Designing a minibinder against a DUF5017 domain-containing protein

A surface that mixes greasy, polar and charged side chains poses a chemical problem: a partner must cover the nonpolar parts without stranding polar groups away from water. Here that surface belongs to a DUF5017 domain-containing protein from Sphingobacteriaceae, and the partner is a 67-residue minibinder.

Target sequence: MVTMKRYLIIISVALIMASCQDLYEVEAPVFDVRTDQQVYRVGDMIRFQIEGDPDMINFYSGTMGNDYAYHDQERVYDLTPTLSFRSAKYAGNNEDCAELLYTTEFNGNYDYENVKVTNWINISDRFNIPPIVGTSATFSASGTVDVSDLFEDGKPVYFAWYCKTNEASQRTQFQVSDFNITGVSTVDPEISGVLYSQAQLGFDWSLNPEASEDPTLPNINTSRILWTGTFNNLSGPHKEGYAVSAAVTVPEQMNLGFDAHTVIKSIQNVNMTEYFYAFDKAGEYEVAFVAYNVNFKGREEIVRKIKLTIEE

Starting binder: MKAKLLKVNKDKEYYYLLLKVTDPDDGSGEEVEAIGLIPATQPLANSWVPYKTKDGKRRRVVLLEEQ

Computed backbone of the complex, before any changes:
């Protein structure tokens, strides 16, 4: 198809000159929205009464991600990086089998001998890491810890799980899951986003020779880091390894983009006289309805806003 | 049923389409002009297009590629 605008405009004008002006001119709709009350409770089904018959109606509840104030303004927040995970120790007698470490001095050589001599800083005490429990994994939450201090120098950060099986011991199994770095808004702790999941952090084992030669190897998959080994090490050597992450950097801000609307009427729908919505949290909300008429040249719109108070 | 695409306009959210459609209830095959609207992220070819005719009929049609 050639450039349709030029060719078809000439043909269309010739074919429609008697009555086609309405398809080329559009006016904002006659449109209004009201409610019976301005104060409701959580869970109330709110009836929005609609007057007019616009071609399209978009709805914004005023909740996070659906707020008209952010329809053309990106949500950009300064963030605090936090770290959390779940972990389990079980099936052995090495209570000291795992430590969480970090460094900003890693040179990117993941061979065990280089990893071992890297200047690691132990941060285990900042987290809840459980004692040995049972013979199967019982996971405990680490807590959520502000780790902004680790990134103050602007250098990439590397995390490591240092794990070991002591000589003259029975190996303890240790698992980590959901090791996530989450950005939390400095102005609203309810606004957050995962910066790196455990899978994205790219942990991989660097093992000493003794651990590498164990018939039962530590492993990592998309959902867990696992330190393990042959259970009975009573006459065996010291075994150890580092599950080391890729380089981690944290942005100063997170950008959540524009809030989305809800389409409640499209051009093919019949007239809408009411719309129902319920809030699941108490608060002050600004609800917005964006109504518009369309033609080939674009659209003309009108916005109606209603301030609501939602009580518990 | 198919439609002919006469003109296209676009903003960041929508294609605004001037169409020529045949009324399915009219055995004469007479074509009428209509305004169609689809998201700007959709391809134009072989898309279901909701439309409104100038006399207010509201339907959907598959958009054909025009030569």
């Amino acid at each position: 198809m050639v450039t349709m605008k030029r060719y078809l405009i000439i043909i269309s004008v010739a074919l429609i000159m008697a009555s086609c002006q309405d398809l080329y001119e559009v006016e904002a709709p006659v449109f209004d929205v009201r409610t019976d009350q301005q104060v409701y409770r959580v869970g109330d089904m709110i009836r929005f009464q609609i007057e007019g018959d616009p071609d399209m109606i978009n709805f914004y509840s005023g909740t996070m991600g659906n707020d008209y104030a952010y329809h053309d303004q990106e949500r950009v927040y300064d963030l605090t990086p936090t770290l959390s995970f779940r972990s389990a120790k079980y099936a052995g007698n090495n209570e000291d089998c795992a430590e969480l470490l970090y460094t900003t001095e890693f040179n990117g050589n993941y061979d065990y001998e280089n990893v071992k001599v890297t200047n690691w800083i132990n941060i285990s005490d900042r987290f809840n890491i459980p004692p040995i429990v049972g013979t199967s994994a019982t996971f405990s939450a680490s807590g959520t810890v502000d780790v902004s201090d680790l990134f103050e120098d602007g250098k990439p950060v590397y995390f490591a799980w240092y794990c070991k099986t002591n000589e003259a011991s029975q190996r303890t199994q240790f698992q980590v899951s959901d090791f996530n770095i989450t950005g939390v808004s400095t102005v609203d702790p309810e606004i957050s986003g995962v910066l790196y999941s455990q899978a994205q952090l790219g942990f991989d084992w660097s093992l000493n020779p003794e651990a590498s030669e164990d018939p039962t190897l530590p492993n990592i998959n998309t959902s867990r880091i696992l330190w393990t080994g042959t259970f009975n090490n009573l006459s065996g050597p010291h075994k150890e390894g580092y599950a080391v992450s890729a380089a981690v950097t944290v942005p100063e801000q997170m950008n959540l983009g524009f809030d989305a609307h809800t389409v409640i009427k499209s051009i093919q729908n019949v007239n809408m006289t009411e719309y129902f919505y319920a809030f699941d949290k108490a608060g002050e909300y600004e609800v917005a309805f964006v109504a518009y008429n369309v033609n080939f040249k674009g659209r003309e719109e009108i916005v109606r806003k209603i301030k609501l108070t939602i009580e518990e | 049923m198919k439609a002919k695409l006469l003109k296209v306009n676009k903003d960041k959210e929508y294609y605004y389409l001037l169409l020529k459609v045949t009324d399915p209830d009219d055995g004469s095959g007479e074509e009428v002009e209509a305004i169609g609207l689809i998201p700007a992220t959709q391809p134009l070819a072989n898309s279901w297009v909701p439309y409104k005719t100038k006399d207010g009929k509201r339907r959907r049609v598959v958009l054909l590629e025009e030569q």

All structures and outcomes are computed, and none is backed by experiment. Each round mutates the reference, meaning the best binder so far, and is compared with it.

1. The starting binder has no reliable placement on the target, so its contacts are unknown. Would mutating glutamate 33 to alanine in strand 3 and lysine 54 to proline in a loop strengthen its grip? Yes, predicted binding strengthens, and this becomes the reference. Ala33 only grazes target Asn295, and Pro54 makes no lasting contact. Removing charges or stiffening the loop may help, but neither mutation can be credited alone.

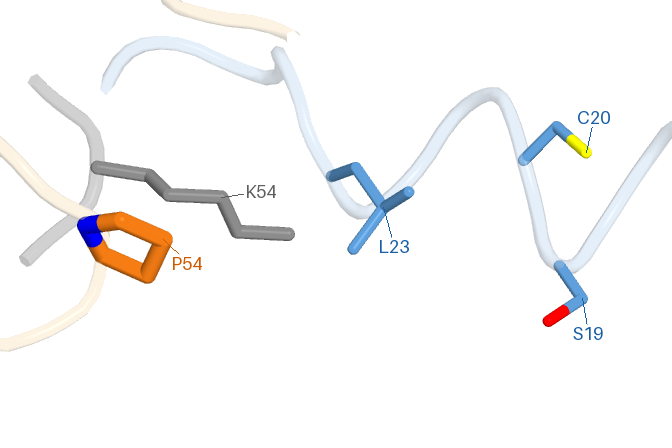
Lysine 54 to proline near target Ser19, Cys20 and Leu23, with the old side chain gray, the new one orange and target residues blue. These views use one predicted model apiece and draw its polar contacts as dashes; the text counts only contacts that most of the models share.

2. Binder Leu17 in strand 2 brushes target Phe296, while Lys52 in strand 4 forms a salt bridge with target Asp55. How would leucine 17 to tryptophan and lysine 52 to methionine change the interaction? They are predicted to weaken it greatly, leaving no dependable placement. Methionine cannot keep the salt bridge, and tryptophan may be too bulky.

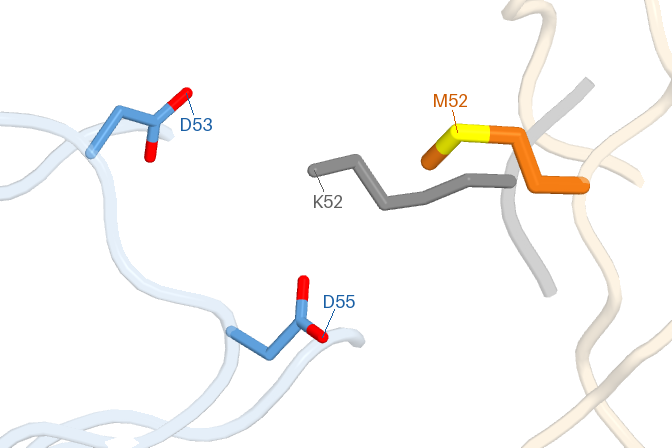
Lysine 52 to methionine, with target Asp53 and Asp55.

3. Binder Lys7 in strand 1 lies against target Phe296. True or false: lysine 7 to tyrosine makes a weaker binder? True, predicted binding weakens, and the placement becomes uncertain. An aromatic ring might seem a natural partner for phenylalanine, and the contacts do not explain the setback.

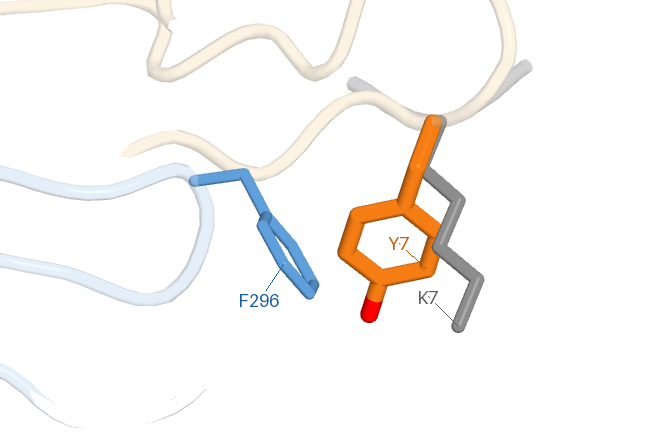
Lysine 7 to tyrosine beside target Phe296.

4. Binder Glu31 in strand 3 hydrogen-bonds to target Tyr24, and Pro50 in strand 4 rests on target Ile267 and Gln268. The binder's loop residue Arg58 pairs with target Asp53, sits near the like-charged Lys265, bonds to the backbone of Ile267 and Asn269, and leans on Asn269. Is binding preserved, improved or reduced after glutamate 31 to glutamine, proline 50 to isoleucine and arginine 58 to glutamine? It is sharply reduced in the prediction, with no trustworthy complex. Lost charge pairing or disturbed packing could be responsible.

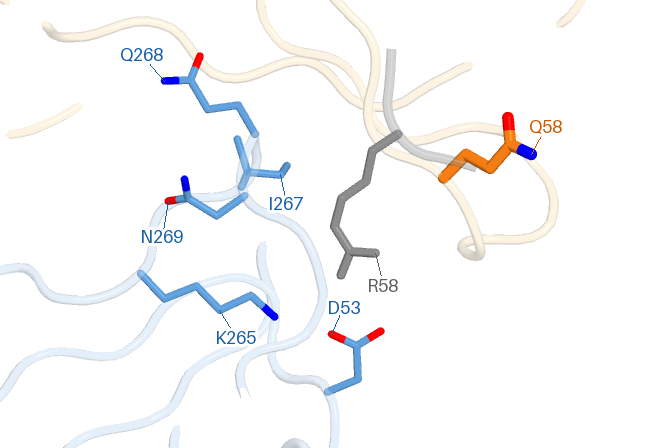
Arginine 58 to glutamine, with target Asp53, Lys265, Ile267 and Asn269.

5. Binder Lys7 touches target Phe296, Tyr14 in strand 2 lies on target Met56, and Tyr51 in strand 4 skims target Ile267. Do lysine 7 to tyrosine, tyrosine 14 to asparagine and tyrosine 51 to phenylalanine weaken the interaction? No, the modelled interaction tightens, and all three enter the reference. Tyr7 and Phe51 keep the old partners, while Asn14 hydrogen-bonds to target Tyr292. The binder shifts: its Asn9 moves a hydrogen bond from the backbone of target Phe296 to that of Lys297, and its Tyr16 leaves target Asn295. Its Glu13 trades a hydrogen bond to target His261 for packing and gains a salt bridge with target Arg299. Since Tyr7 alone is unfavorable, the gain probably depends on one or both accompanying mutations.

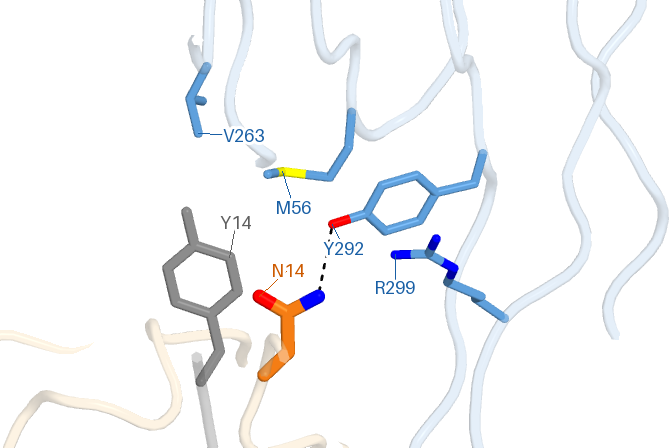
Tyrosine 14 to asparagine, with target Met56, Val263, Tyr292 and Arg299.

6. Binder Tyr7 presses on target Phe296, which binder Leu17 just reaches, and binder Phe51 grazes target Ile267. Do tyrosine 7 to phenylalanine, leucine 17 to isoleucine and phenylalanine 51 to leucine make the association less stable? Yes, it is predicted to be less stable. The new side chains keep the same partners, but the binder moves. Its Ile35 leaves target Val294, and its Arg58 loses the bond to target Ile267. These losses may outweigh new contacts elsewhere, including a hydrogen bond from binder Lys52 to the backbone of target Val294.

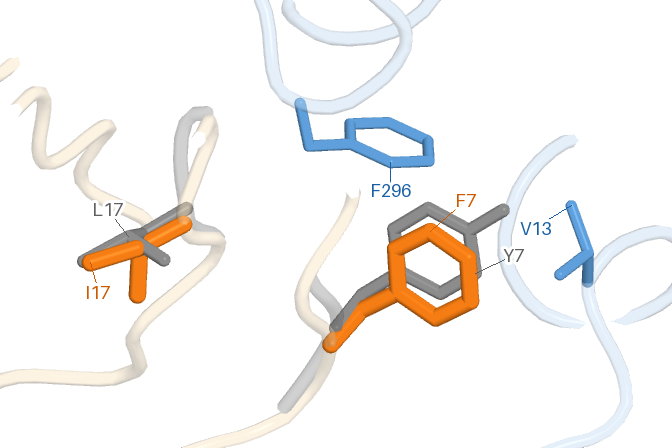
Tyrosine 7 to phenylalanine and leucine 17 to isoleucine near target Val13 and Phe296, with the old binder overlaid on the new pose.

7. Binder Leu18 in strand 2 sits against target Phe296, and binder Pro50 against target Ile267 and Gln268. Would leucine 18 to alanine and proline 50 to leucine strengthen the grip? No, the predicted grip is much weaker, and no convincing arrangement emerges. Alanine probably leaves a gap beside the ring, while leucine lacks proline's backbone restraint.

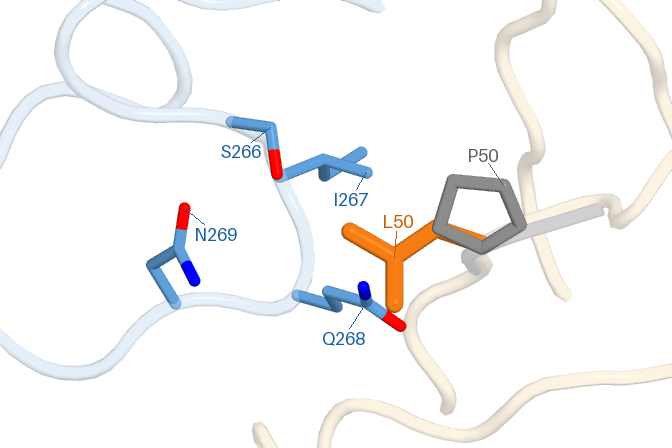
Proline 50 to leucine, overlaid on the earlier pose, with target Ile267 and Gln268.

8. Binder Tyr16 in strand 2 spans target Val294, Phe296, Gly298 and Arg299, while binder Pro50 meets target Ile267 and Gln268. How would tyrosine 16 to phenylalanine and proline 50 to tyrosine change the interaction? The computed interaction weakens severely, with no reliable docking. The missing hydroxyl may matter, or a large ring may fit poorly where proline sits.

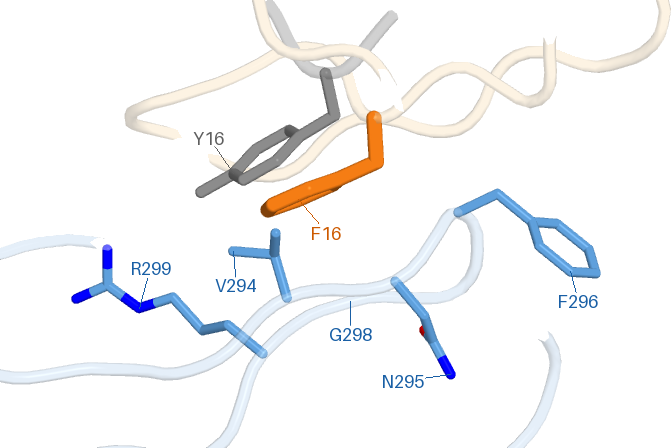
Tyrosine 16 to phenylalanine, with target Val294, Phe296, Gly298 and Arg299.

9. Binder Asn9 in strand 1 hydrogen-bonds to the backbone of target Lys297, and binder Leu18 contacts target Phe296. True or false: asparagine 9 to glycine with leucine 18 to phenylalanine makes a weaker binder? True, it is predicted to be far weaker and cannot be placed with confidence. Glycine has no side chain to make that bond, and phenylalanine may crowd the target's ring.

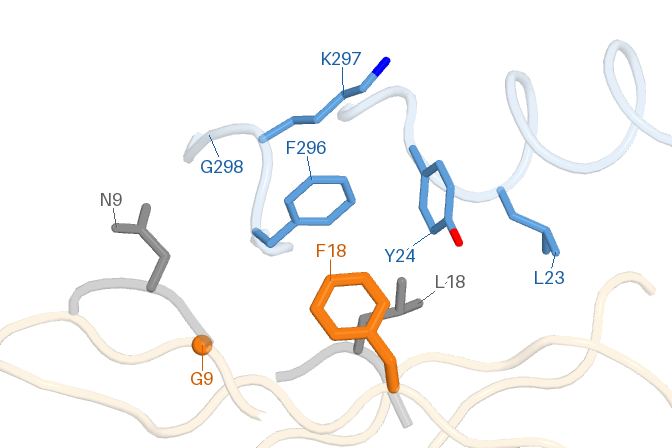
Leucine 18 to phenylalanine and asparagine 9 to glycine, with target Leu23, Phe296 and Lys297.

10. Binder Ile35 in strand 3 nestles among target Leu23, Val294, Asn295 and Phe296. Is binding preserved, improved or reduced after isoleucine 35 to methionine? Predicted binding is reduced. Met35 misses target Val294 while keeping the other partners, and binder Arg58 loses its bond to target Ile267. A branched side chain seems to fill this space better than a flexible, linear one.

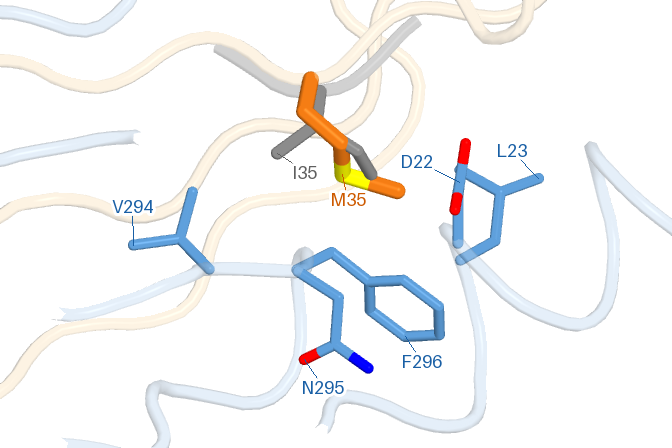
Isoleucine 35 to methionine, with target Leu23, Val294, Asn295 and Phe296.

11. The binder's loop residue Glu13 touches target His261 and pairs with Arg299, and binder Leu18 meets target Phe296. Binder Arg58, still near target Lys265, now pairs with target Asp55, bonds to the Ile267 backbone and lies on Gln268. Do glutamate 13 to tryptophan, leucine 18 to phenylalanine and arginine 58 to valine weaken the interaction? Yes, greatly in the prediction, which offers no credible placement. Lost salt bridges are a plausible cause, though Phe18 may contribute.

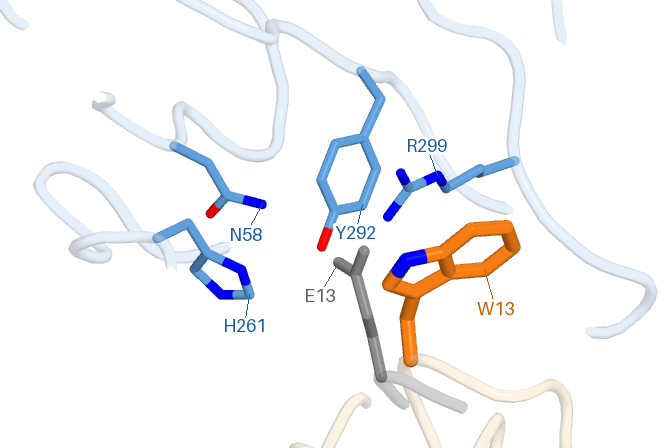
Glutamate 13 to tryptophan, overlaid on the earlier pose, with target His261, Tyr292 and Arg299.

12. Binder Leu37 in strand 3 contacts target Met56, Ile267 and Val294. Does leucine 37 to isoleucine make the association less stable? No, predicted stability is about the same, and the reference keeps leucine. Ile37 retains target Met56 and Ile267 and exchanges Val294 for Tyr292, suggesting that this greasy patch accepts either shape.

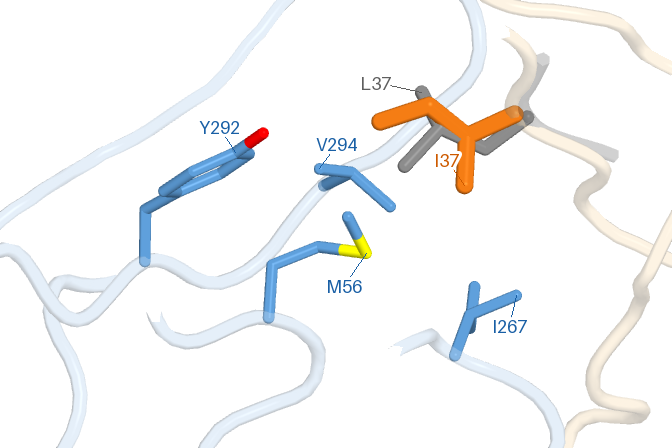
Leucine 37 to isoleucine, with target Met56, Ile267, Tyr292 and Val294.

13. Binder Tyr7 and, marginally, Leu17 touch target Phe296, while binder Lys52 lies along target Ile267 and Asp55, pairing with the latter. Would tyrosine 7 to phenylalanine, leucine 17 to arginine and lysine 52 to arginine strengthen the grip? No, the modelled grip weakens drastically, and the binder's position is unresolved. Arg52 keeps the charge but changes its shape, and Arg17 puts charge at a nonpolar position. Any of the three could be at fault.

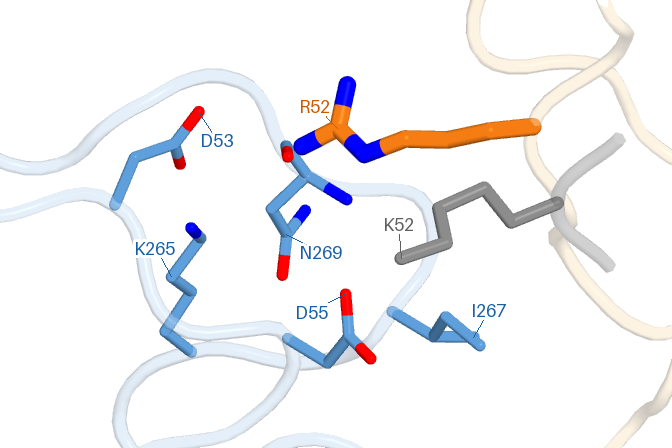
Lysine 52 to arginine, overlaid on the earlier pose, with target Asp53, Asp55 and Ile267.

14. Binder Asn9 bonds to the backbone of target Lys297. How would asparagine 9 to tryptophan alone change the interaction? It is predicted to weaken it greatly, leaving no well-defined complex. The large ring probably cannot reproduce the small amide's hydrogen bond so close to the target backbone.

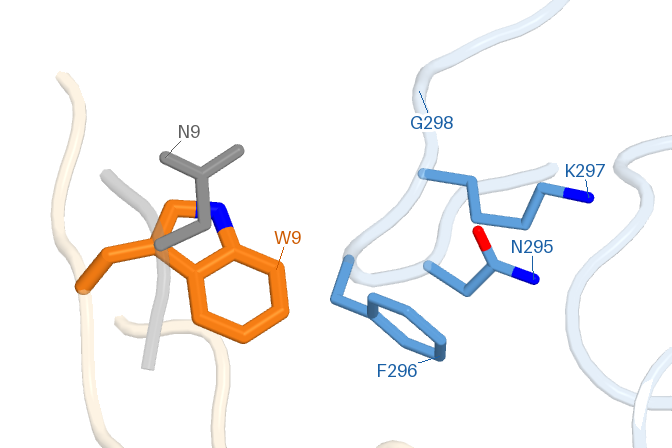
Asparagine 9 to tryptophan, with target Phe296, Lys297 and Gly298.

15. Binder Glu13 and Arg58 form salt bridges with target Arg299 and Asp55, respectively, alongside their contacts with target His261, Ile267 and Gln268. True or false: glutamate 13 to asparagine with arginine 58 to glutamine makes a weaker binder? True, predicted binding falls steeply, with no secure placement. Both replacements remain polar, which suggests that charge or reach matters at one or both positions.

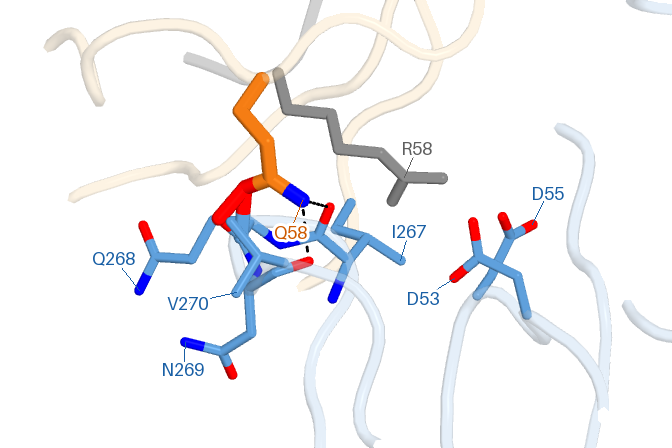
Arginine 58 to glutamine, with target Asp55, Ile267 and Gln268.

16. Binder Leu63 in strand 5 has no persistent contact with the target. Is binding preserved, improved or reduced after leucine 63 to lysine? Predicted binding is greatly improved, and the mutation joins the reference. Lys63 has no steady partner either, but nearby binder Arg59 gains a hydrogen bond to the backbone of target Ile267, and both it and binder Val61 settle against target Gln268. Binder Arg58 gives up that backbone bond and its closeness to the like-charged target Lys265, while binder Ile35 leaves target Phe296. The benefit appears indirect, perhaps through better seating of strand 5 and less repulsion.

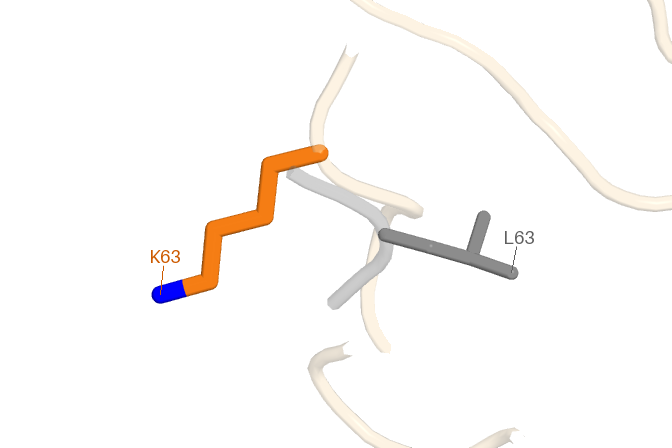
Leucine 63 to lysine, with no target residue near enough to draw.

17. Binder Asn14 hydrogen-bonds to target Tyr292. Does asparagine 14 to glycine weaken the interaction? Yes, the predicted interaction is far weaker. Gly14 has no stable contact, and binder Glu13, Leu37 and Val61 lose their packing against target His261, Val294 and Gln268, respectively, although binder Pro54 reaches target Cys20. Losing the hydrogen bond and loosening the strand may unsettle the wider interface.

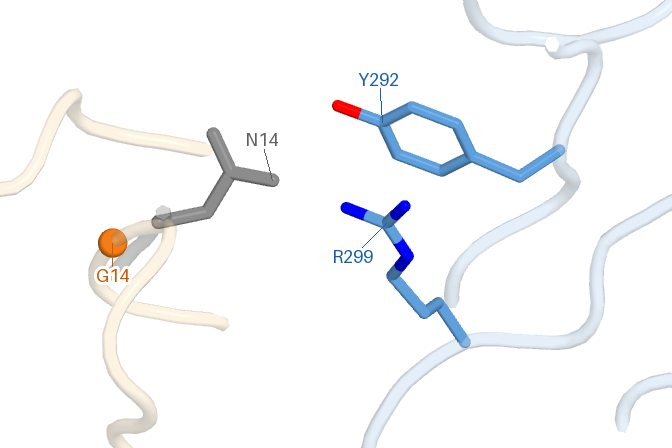
Asparagine 14 to glycine, with target Tyr292 and Arg299.

The best design is the reference from round 16, which carries Tyr7, Asn14, Ala33, Phe51, Pro54 and Lys63. Its interface is confidently modelled, and its predicted binding is far better than that of the starting binder.

Final binder: MKAKLLYVNKDKENYYLLLKVTDPDDGSGEEVAAIGLIPATQPLANSWVPFKTPDGKRRRVVKLEEQ

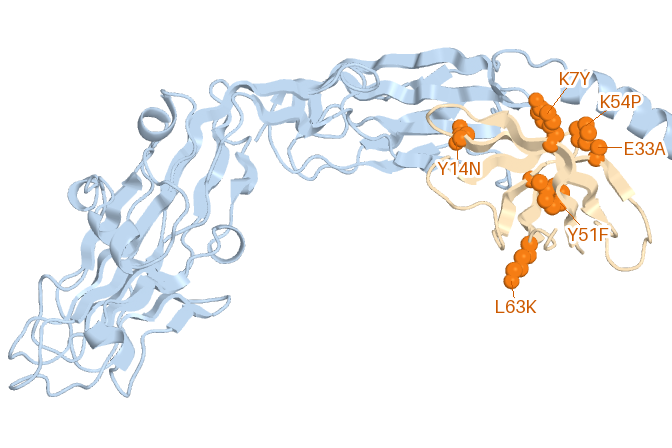
The whole final complex, with the target pale blue, the binder pale orange and side chains that differ from the start as orange spheres.

The predictions favor a largely nonpolar center. Binder Tyr7, Tyr16 and Leu18 gather around target Phe296, while binder Ala33 and a branched Ile35 cover target Leu23. Leucine or isoleucine at binder position 37 suits target Met56 and Ile267, and binder Pro50 and Val61 meet target Gln268.

Around that center, they favor small amides and complementary charges. Binder Asn9 bonds to the backbone of target Lys297, and binder Asn14 to target Tyr292. Binder Glu13 pairs with target Arg299, and binder Lys52 and Arg59 with target Asp55. Lysine is preferred to leucine at binder position 63, outside the contact surface.

The predictions argue most directly against tryptophan at binder position 9, glycine at 14 and methionine at 35. They also discourage replacing binder Glu13, Leu17, Leu18, Pro50, Lys52 or Arg58, though that evidence comes only from combined mutations.